# Nanobody swaps at the interface with a DNA packaging protein

The target was a DNA packaging protein, or possibly one domain of it: MLTLELEEVKNRLRVDHDFDDDEILGLIQASEQEIQGAVSGYGKANTFYKGNALYNLAVINQVGHHYENRSITSQFAKHNVAPSSLALIQSLRGAYALWKSEGSNIE

The starting nanobody, numbered sequentially along its chain, was: QWQLVESGGGLVQAGGSLRLSCTASGFTIGDYYMAWYRQTAGNEREWVAFIGRRGGTTYAKSVKGRFTISRDNAKNTVYLQMNSLKPEDTAVYYCATINYRTLDPDNKHWGQGTPVTVSS

This is the structural model for those sequences.
Amino acid sequence: MLTLELEEVKNRLRVDHDFDDDEILGLIQASEQEIQGAVSGYGKANTFYKGNALYNLAVINQVGHHYENRSITSQFAKHNVAPSSLALIQSLRGAYALWKSEGSNIE
Amino acid sequence: QWQLVESGGGLVQAGGSLRLSCTASGFTIGDYYMAWYRQTAGNEREWVAFIGRRGGTTYAKSVKGRFTISRDNAKNTVYLQMNSLKPEDTAVYYCATINYRTLDPDNKHWGQGTPVTVSS
């Protein structure tokens, strides 16, 4: 789960107003679902994601992708996942596989 | 003491519609971001829809175009209109507040849930 406050997310997106707070919060919910779906499946590994820096960065990048493309999505946004999030998703998949195998490989 | 109480769930055939309600007591929903979640047995809760304090809405991909979240601040109530229901929509539905100052899951306040069953 993303463990950053809304204001921290806004700072990383360079948003210095409150006008889009509704939209940003909605995008956070959608982006968590997209990133988790690509890594483990949504709702399957909450302990793995909690406080995970790669996950937090992937979610923030995904929010930024949607937020920056919101006014022109019909023309350009044929991609559900930001390019910068794809590399993070690959890293998260590797970390998830290791985390999962440690539960079955412990002696 | 504040509470969220969901209602409106039931049994419906595929292609049908239901309207869920979530009524708050002890606080004013207009001060909060509100969301619907759903949960099937053996799984964690899945986000469904979000509504912000100014009426902005966002939906999970699996329900976009079929579900509509809305709010009536005078009745202190949030709604989820569910159309074109599919067997995959079978779940217990929960409404929740989201604290606008933090995104930590521990800042969500949950209702008791209302079960929805969609038969084929």

All structures and binding effects described here were predicted by computer, and none was measured in the laboratory.

## CDR3 and the target's N-terminal stretch

The first variant, Y33K/L103M/P105I, scored far below the starting design. Originally, the binder's Y33, in CDR1, lay against target D22 and L25. In CDR3, L103 nestled among the target's hydrophobic L2, L4 and I28, while P105 grazed target M1. The variant could not be placed reliably, so its contacts were unknown and no single swap could be blamed. The start remained the current lead.

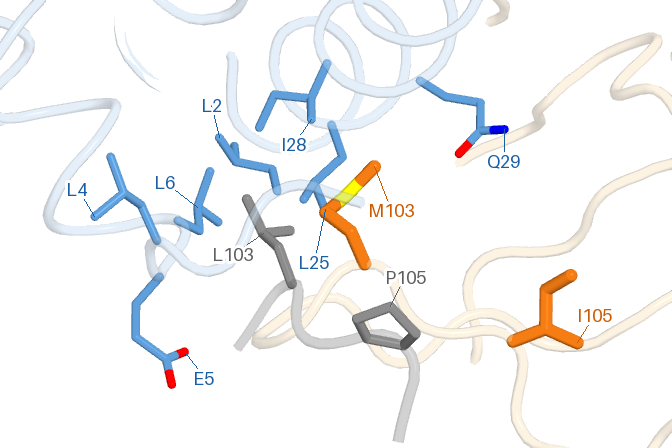
L103M/P105I near target L2, L4 and I28, with old side chains in gray, new ones in orange and target residues in blue. The close-ups each come from a single predicted structure, whose polar contacts are dashed; the text follows the consensus of the predictions, so the two can differ.

With Y100K/T102N, predicted affinity increased. The binder's Y100 had only brushed target L6, whereas K100 rested against it and formed a hydrogen bond between the two backbones. Lysine has a flexible hydrocarbon stem that can lie along a leucine, which may have let the chains approach. N102 lightly touched target E5, where threonine had made no lasting contact. Both swaps were carried forward.

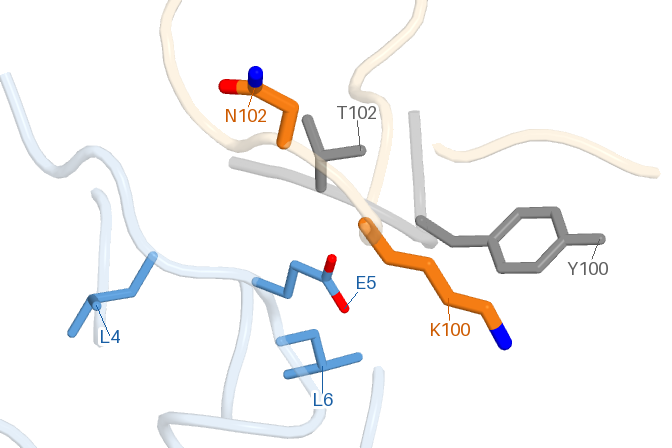
Y100K/T102N beside target L4, E5 and L6.

G52E/L103T/D106E sent computed binding sharply down. In the current lead, G52 skimmed target D22, L103 leaned on target I28, and D106 formed a salt bridge with target K50. No dependable binding geometry emerged for the variant. Glutamate at 52 could have repelled the target's aspartate, and threonine at 103 offered less hydrophobic surface.

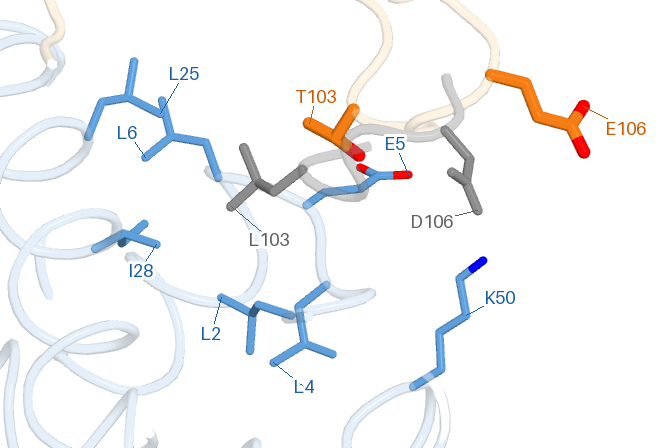
L103T/D106E overlaid on the earlier pose, near target I28 and K50.

The modelled interface deteriorated greatly with R53K/K100G. Binder position 53 kept its backbone hydrogen bond to target D22, but G100 retained only a faint touch on target L6, losing both packing and backbone pairing. A backbone bond between framework E44 and target G43 also disappeared. These changes pointed toward the glycine, which removed a side chain and may have loosened CDR3.

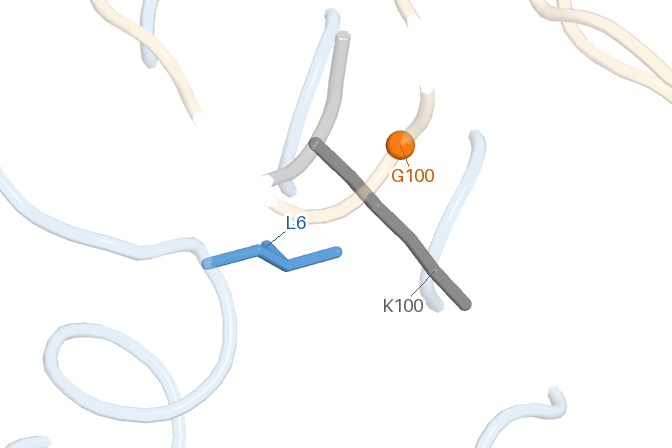
K100G next to target L6.

## The helix face and its neighbors

F50I/R101K was expected to reduce affinity severely. The binder's F50, in CDR2, had covered D22, L25 and G26 on a target helix, while R101 hardly reached target E5. The new complex was too uncertain to interpret. A helical glycine leaves an open patch that suits a flat ring, so losing phenylalanine seemed the likelier problem.

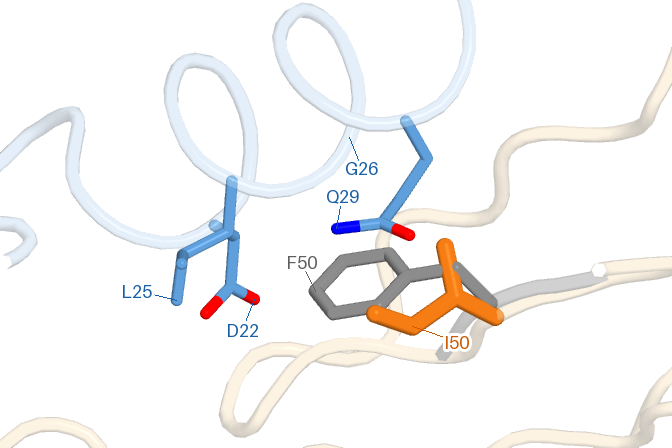
F50I superimposed on the earlier pose, facing target D22, L25 and G26.

T58M/L103W scored far below the current lead. The binder's T58 had sat against target G26 and its L103 against target I28, but the variant had no trustworthy placement. Both replacements were hydrophobic and larger, suggesting that at least one site lacked room for extra bulk.

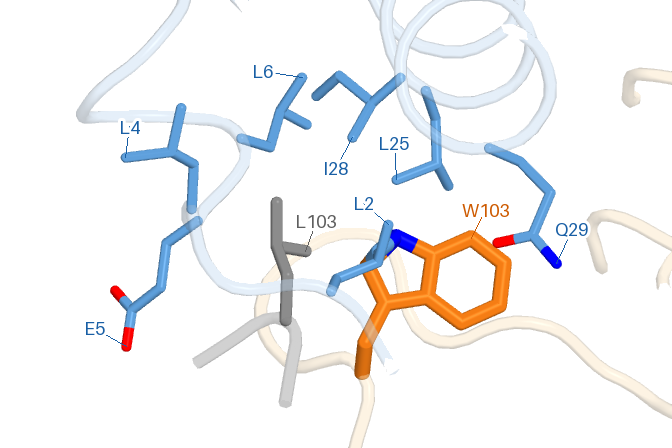
L103W among target L2, L4, L25 and I28.

For G52M/G55E/L103V, predicted affinity decreased steeply. Both binder glycines had been close to target D22, with G55 making a backbone hydrogen bond to it. Where the variant would sit was unresolved. New side chains may have crowded this CDR2 turn, and valine, shorter than leucine, may have fallen short of target I28.

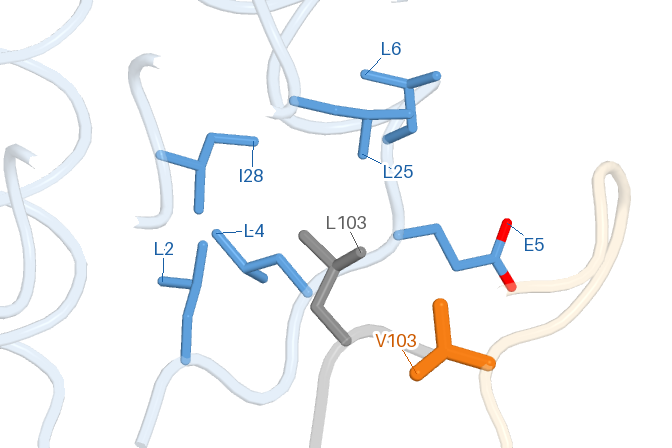
L103V mapped onto the earlier pose, near target L2, L4 and I28.

Computed binding went far down with Y33K/R101Y. The binder's Y33 had rested on target L25, whereas R101 made only a glancing contact with target E5. As in the earlier variant containing Y33K, no convincing complex was obtained. Lysine probably covered the leucine less well than an aromatic ring, although this swap was never tested alone.

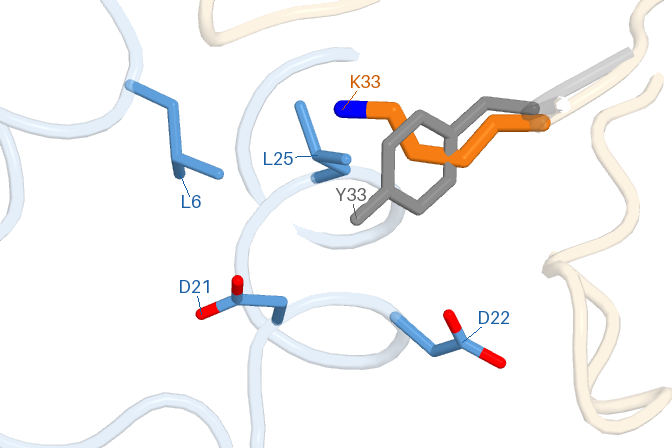
Y33K overlaid on the earlier pose, beside target D21, D22 and L25.

G52H/N102Y made the modelled interface deteriorate badly. The original residues had only light contacts, G52 with target D22 and N102 with target E5, and their replacements could not be located with confidence. Losing such contacts hardly explained the result. More plausibly, a new ring did not fit: a glycine can matter simply because it leaves space.

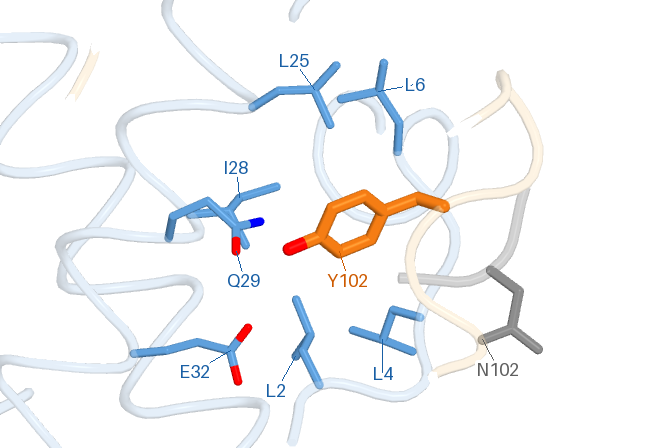
N102Y set on the earlier pose, with target L2, L4, L6 and I28.

A large decrease in predicted affinity followed G52M/I98R/D104W. In the current lead, G52 bordered target D22, I98 brushed target L25 and Q29, and D104 paired with the positive charge of target K50. The variant, whose orientation stayed uncertain, removed that acid and enlarged all three positions. It added to the suspicion that position 52 needed to stay small.

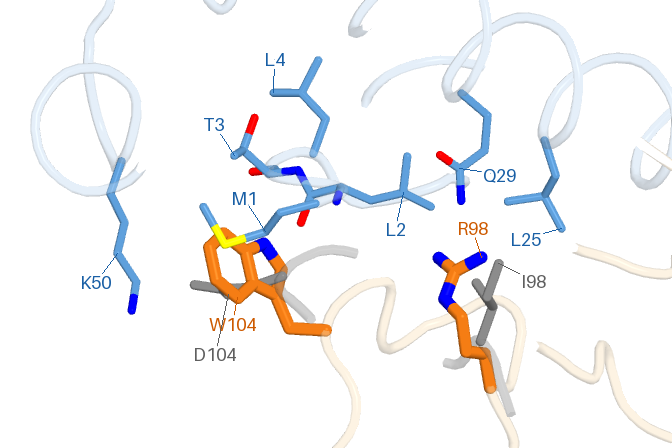
I98R/D104W near target T3, L25, Q29 and K50.

G55R/K100M was expected to reduce affinity greatly. Both binder positions had made backbone hydrogen bonds, G55 to target D22 and K100 to target L6, and the prediction was too unsure to show whether these survived. Methionine preserves much of lysine's shape, so the more suspect swap was G55R, since glycine permits turn conformations that other residues resist.

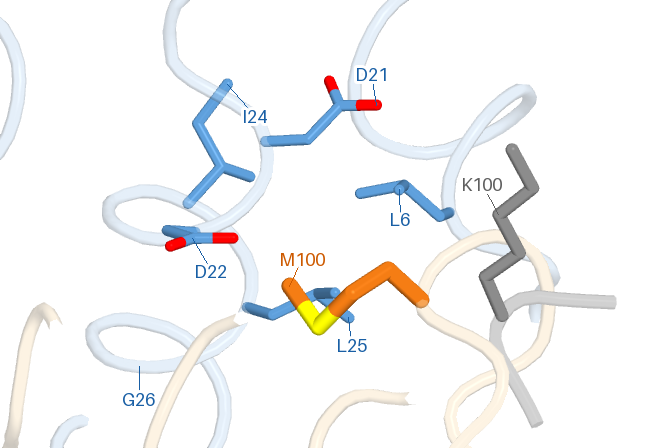
K100M superimposed on the earlier pose, near target L6, D21 and L25.

## The acidic patch and the region around target K50

R54K/D106E scored above the current lead and replaced it. The binder's K54 gave up arginine's packing and hydrogen bond with target F19, settling against target D22 while keeping its backbone bond there. The longer E106 preserved the salt bridge to target K50. Elsewhere, framework Y37 and N43 gained hydrogen bonds to target Q29 and K44, respectively, and the binder's I98 closed in on target Q29. The benefit may have come from this wider adjustment. It also made D106E an unlikely cause of the drop with G52E/L103T/D106E.

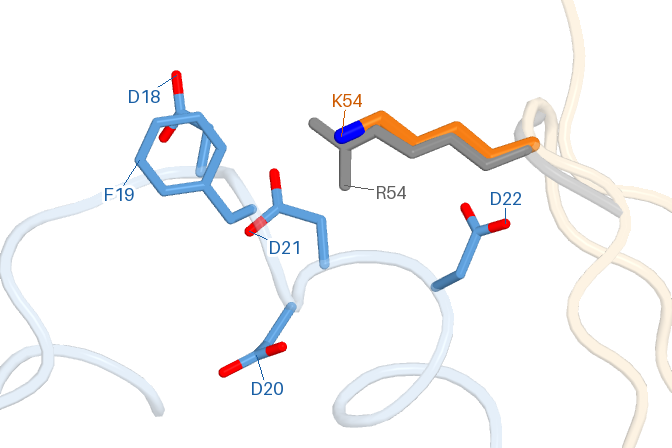
R54K alongside target D18, F19 and D22.

With G56S/D104T, computed binding went down heavily. The binder's S56 merely grazed target D22 and E23, and positions 55 and 56 both lost their backbone bonds to D22. T104 still lay against target T3 but no longer paired with the backbone of target L2. Binder N43 and F50 lost contacts too. Gains at binder Y33, K54 and K61 apparently could not compensate, suggesting that close backbone fit mattered more.

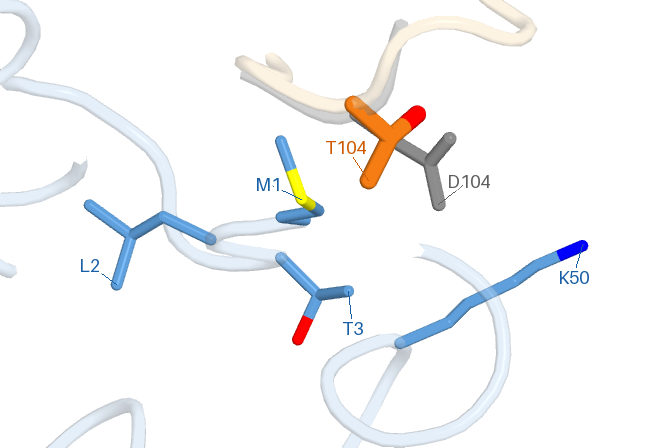
D104T near target M1, L2, T3 and K50.

## The central patch and the loops flanking it

Predicted affinity decreased sharply for Y33H/I98T. The binder's Y33 and I98 had pressed on target L25 and Q29, respectively, one helical turn apart. Both replacements were smaller and more polar, and may have left that surface poorly covered, but there was no reliable arrangement in which to check.

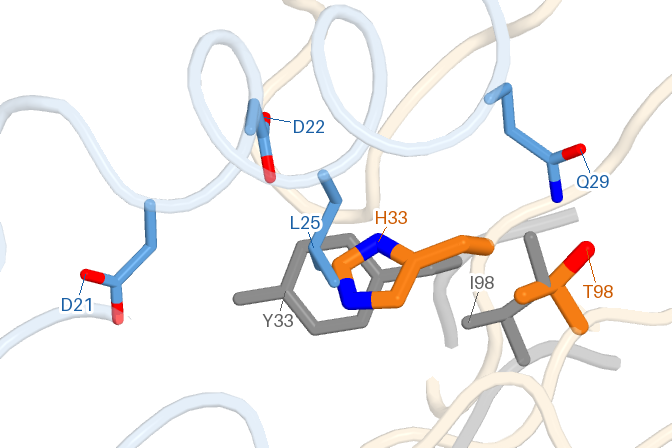
Y33H/I98T facing target D22, L25 and Q29.

G55V/K100V/D104E scored far below the current lead. Each original binder residue had made a backbone hydrogen bond: G55 to target D22, K100 to target L6 and D104 to target L2. The variant's binding mode was left undetermined. Valine branches close to the main chain and restricts its shape, so it could have disrupted even bonds that involve no side chain.

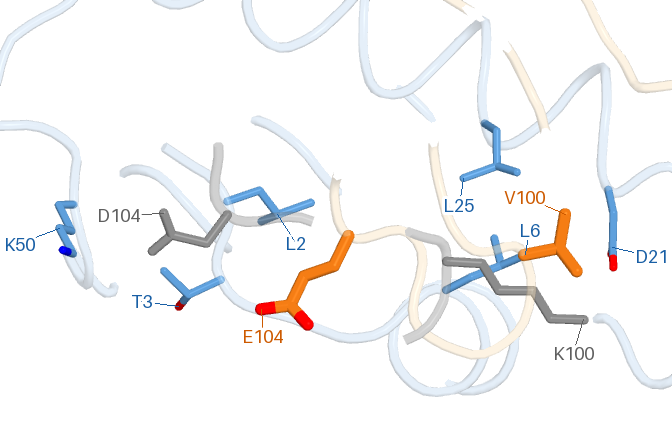
K100V/D104E mapped onto the earlier pose, with target L2, T3, L6 and K50.

K54R/N102S/P105V left computed binding about unchanged. The binder's R54 recovered its contacts with target F19, S102 lost faint contacts with target T3 and L4, and V105 rested on target M1 as proline had. Meanwhile, binder K100, L103 and D104 each lost some packing. Gains and losses may have cancelled, and the swaps were not kept.

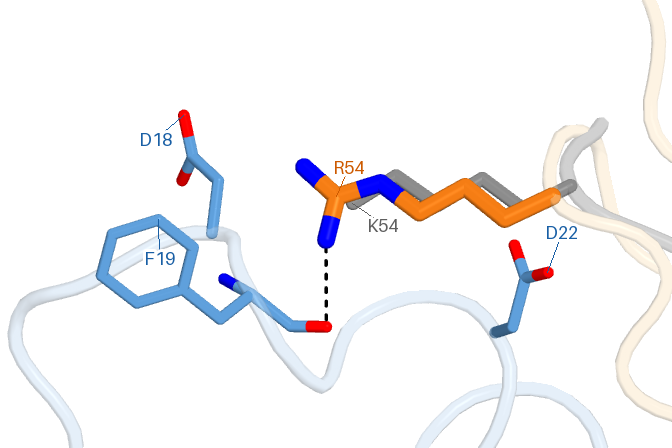
K54R beside target D18, F19 and D22.

Under Y33W/F50I/I98W, the modelled interface deteriorated severely. Together, the three original side chains had covered target D22, L25, G26 and Q29. Like the previous F50I variant, this one yielded no credible complex. Two bulky tryptophans and a smaller residue at 50 kept the patch hydrophobic, so a mismatch in shape was a plausible cause.

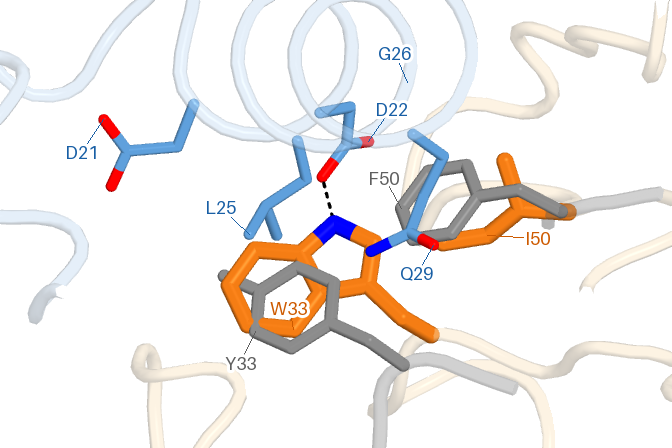
Y33W/F50I opposite target D22, L25, G26 and Q29.

Predicted affinity held roughly steady with R101Q/P105S. The binder's Q101 skimmed target E5 just as arginine had. S105 lost proline's contact with target M1, and framework W47 lost packing against target Q33. Neither the charge at 101 nor the ring at 105 appeared essential, and the current lead stayed in place.

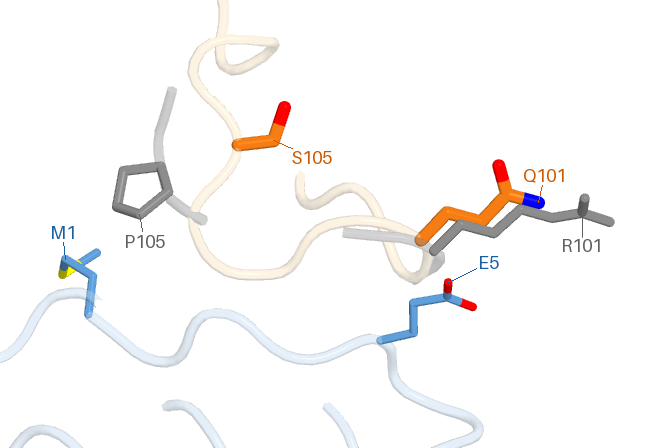
R101Q/P105S near target M1 and E5.

R53I/K54R/K108Y was expected to enhance affinity, and it became the current lead. The binder's I53 kept the backbone bond to target D22, as arginine and lysine had. R54 lay against target F19 and hydrogen-bonded to the backbones of target D18 and F19, a role suited to arginine's broad, donor-rich tip. Y108 brushed target Q29, where lysine had no stable contact. Binder D104 gained packing with target M1, while K100 lost it with target L25. Because K54R had also appeared in a neutral variant, it could not take sole credit.

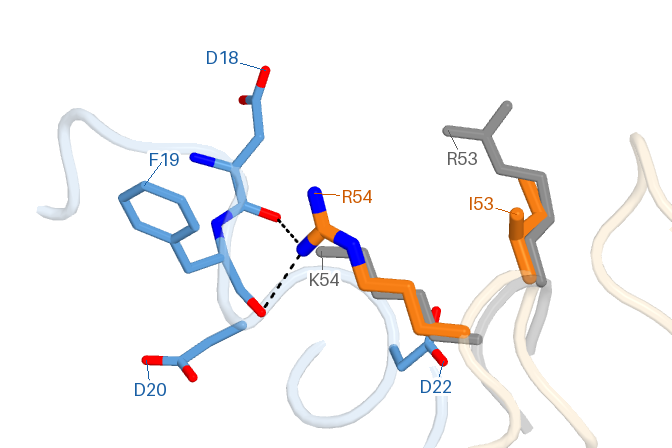
R53I/K54R beside target D18, F19, D20 and D22.

## The whole interface

That variant was the best overall and scored far above the start, with moderate confidence in its predicted interface. It carried R53I/Y100K/T102N/D106E/K108Y, position 54 having returned to arginine.

Its sequence was: QWQLVESGGGLVQAGGSLRLSCTASGFTIGDYYMAWYRQTAGNEREWVAFIGIRGGTTYAKSVKGRFTISRDNAKNTVYLQMNSLKPEDTAVYYCATINKRNLDPENYHWGQGTPVTVSS

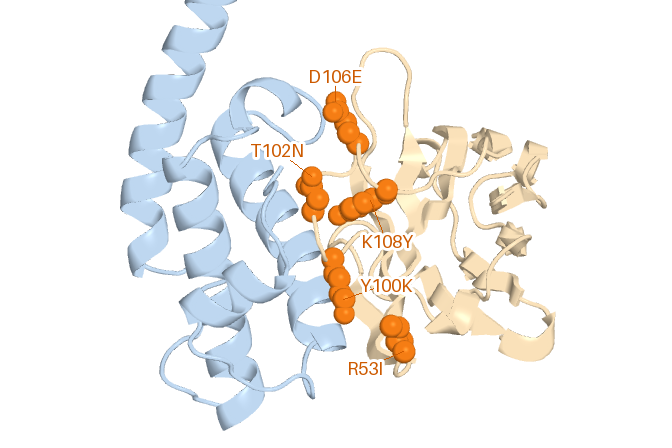
The final complex, with the target in pale blue, the binder in pale orange and side chains that differ from the start as orange spheres.

Against the target helix, the predictions favored a closely fitted, largely hydrophobic binder surface: aromatic Y33 and F50, compact T58 and branched I98. Framework Y37, N43, E44, E46 and W47 extended the interface, though none was varied. Around target D22, they favored glycines at binder positions 52, 55 and 56, with arginine or lysine at 54. Position 53 bonded through its backbone and accepted arginine or isoleucine.

Along the target's N-terminal stretch, the predictions favored lysine at binder position 100 and leucine at 103, both pairing backbones with the target, plus acids at 104 and 106 facing target K50. Binder positions 101, 102 and 105 tolerated some substitutions. Since swaps always came in groups, these individual preferences remained inferences. The predictions argued most consistently against adding side chains to the CDR2 glycines, replacing the rings at 33 and 50, changing L103, or disturbing CDR3's backbone pairing with the target.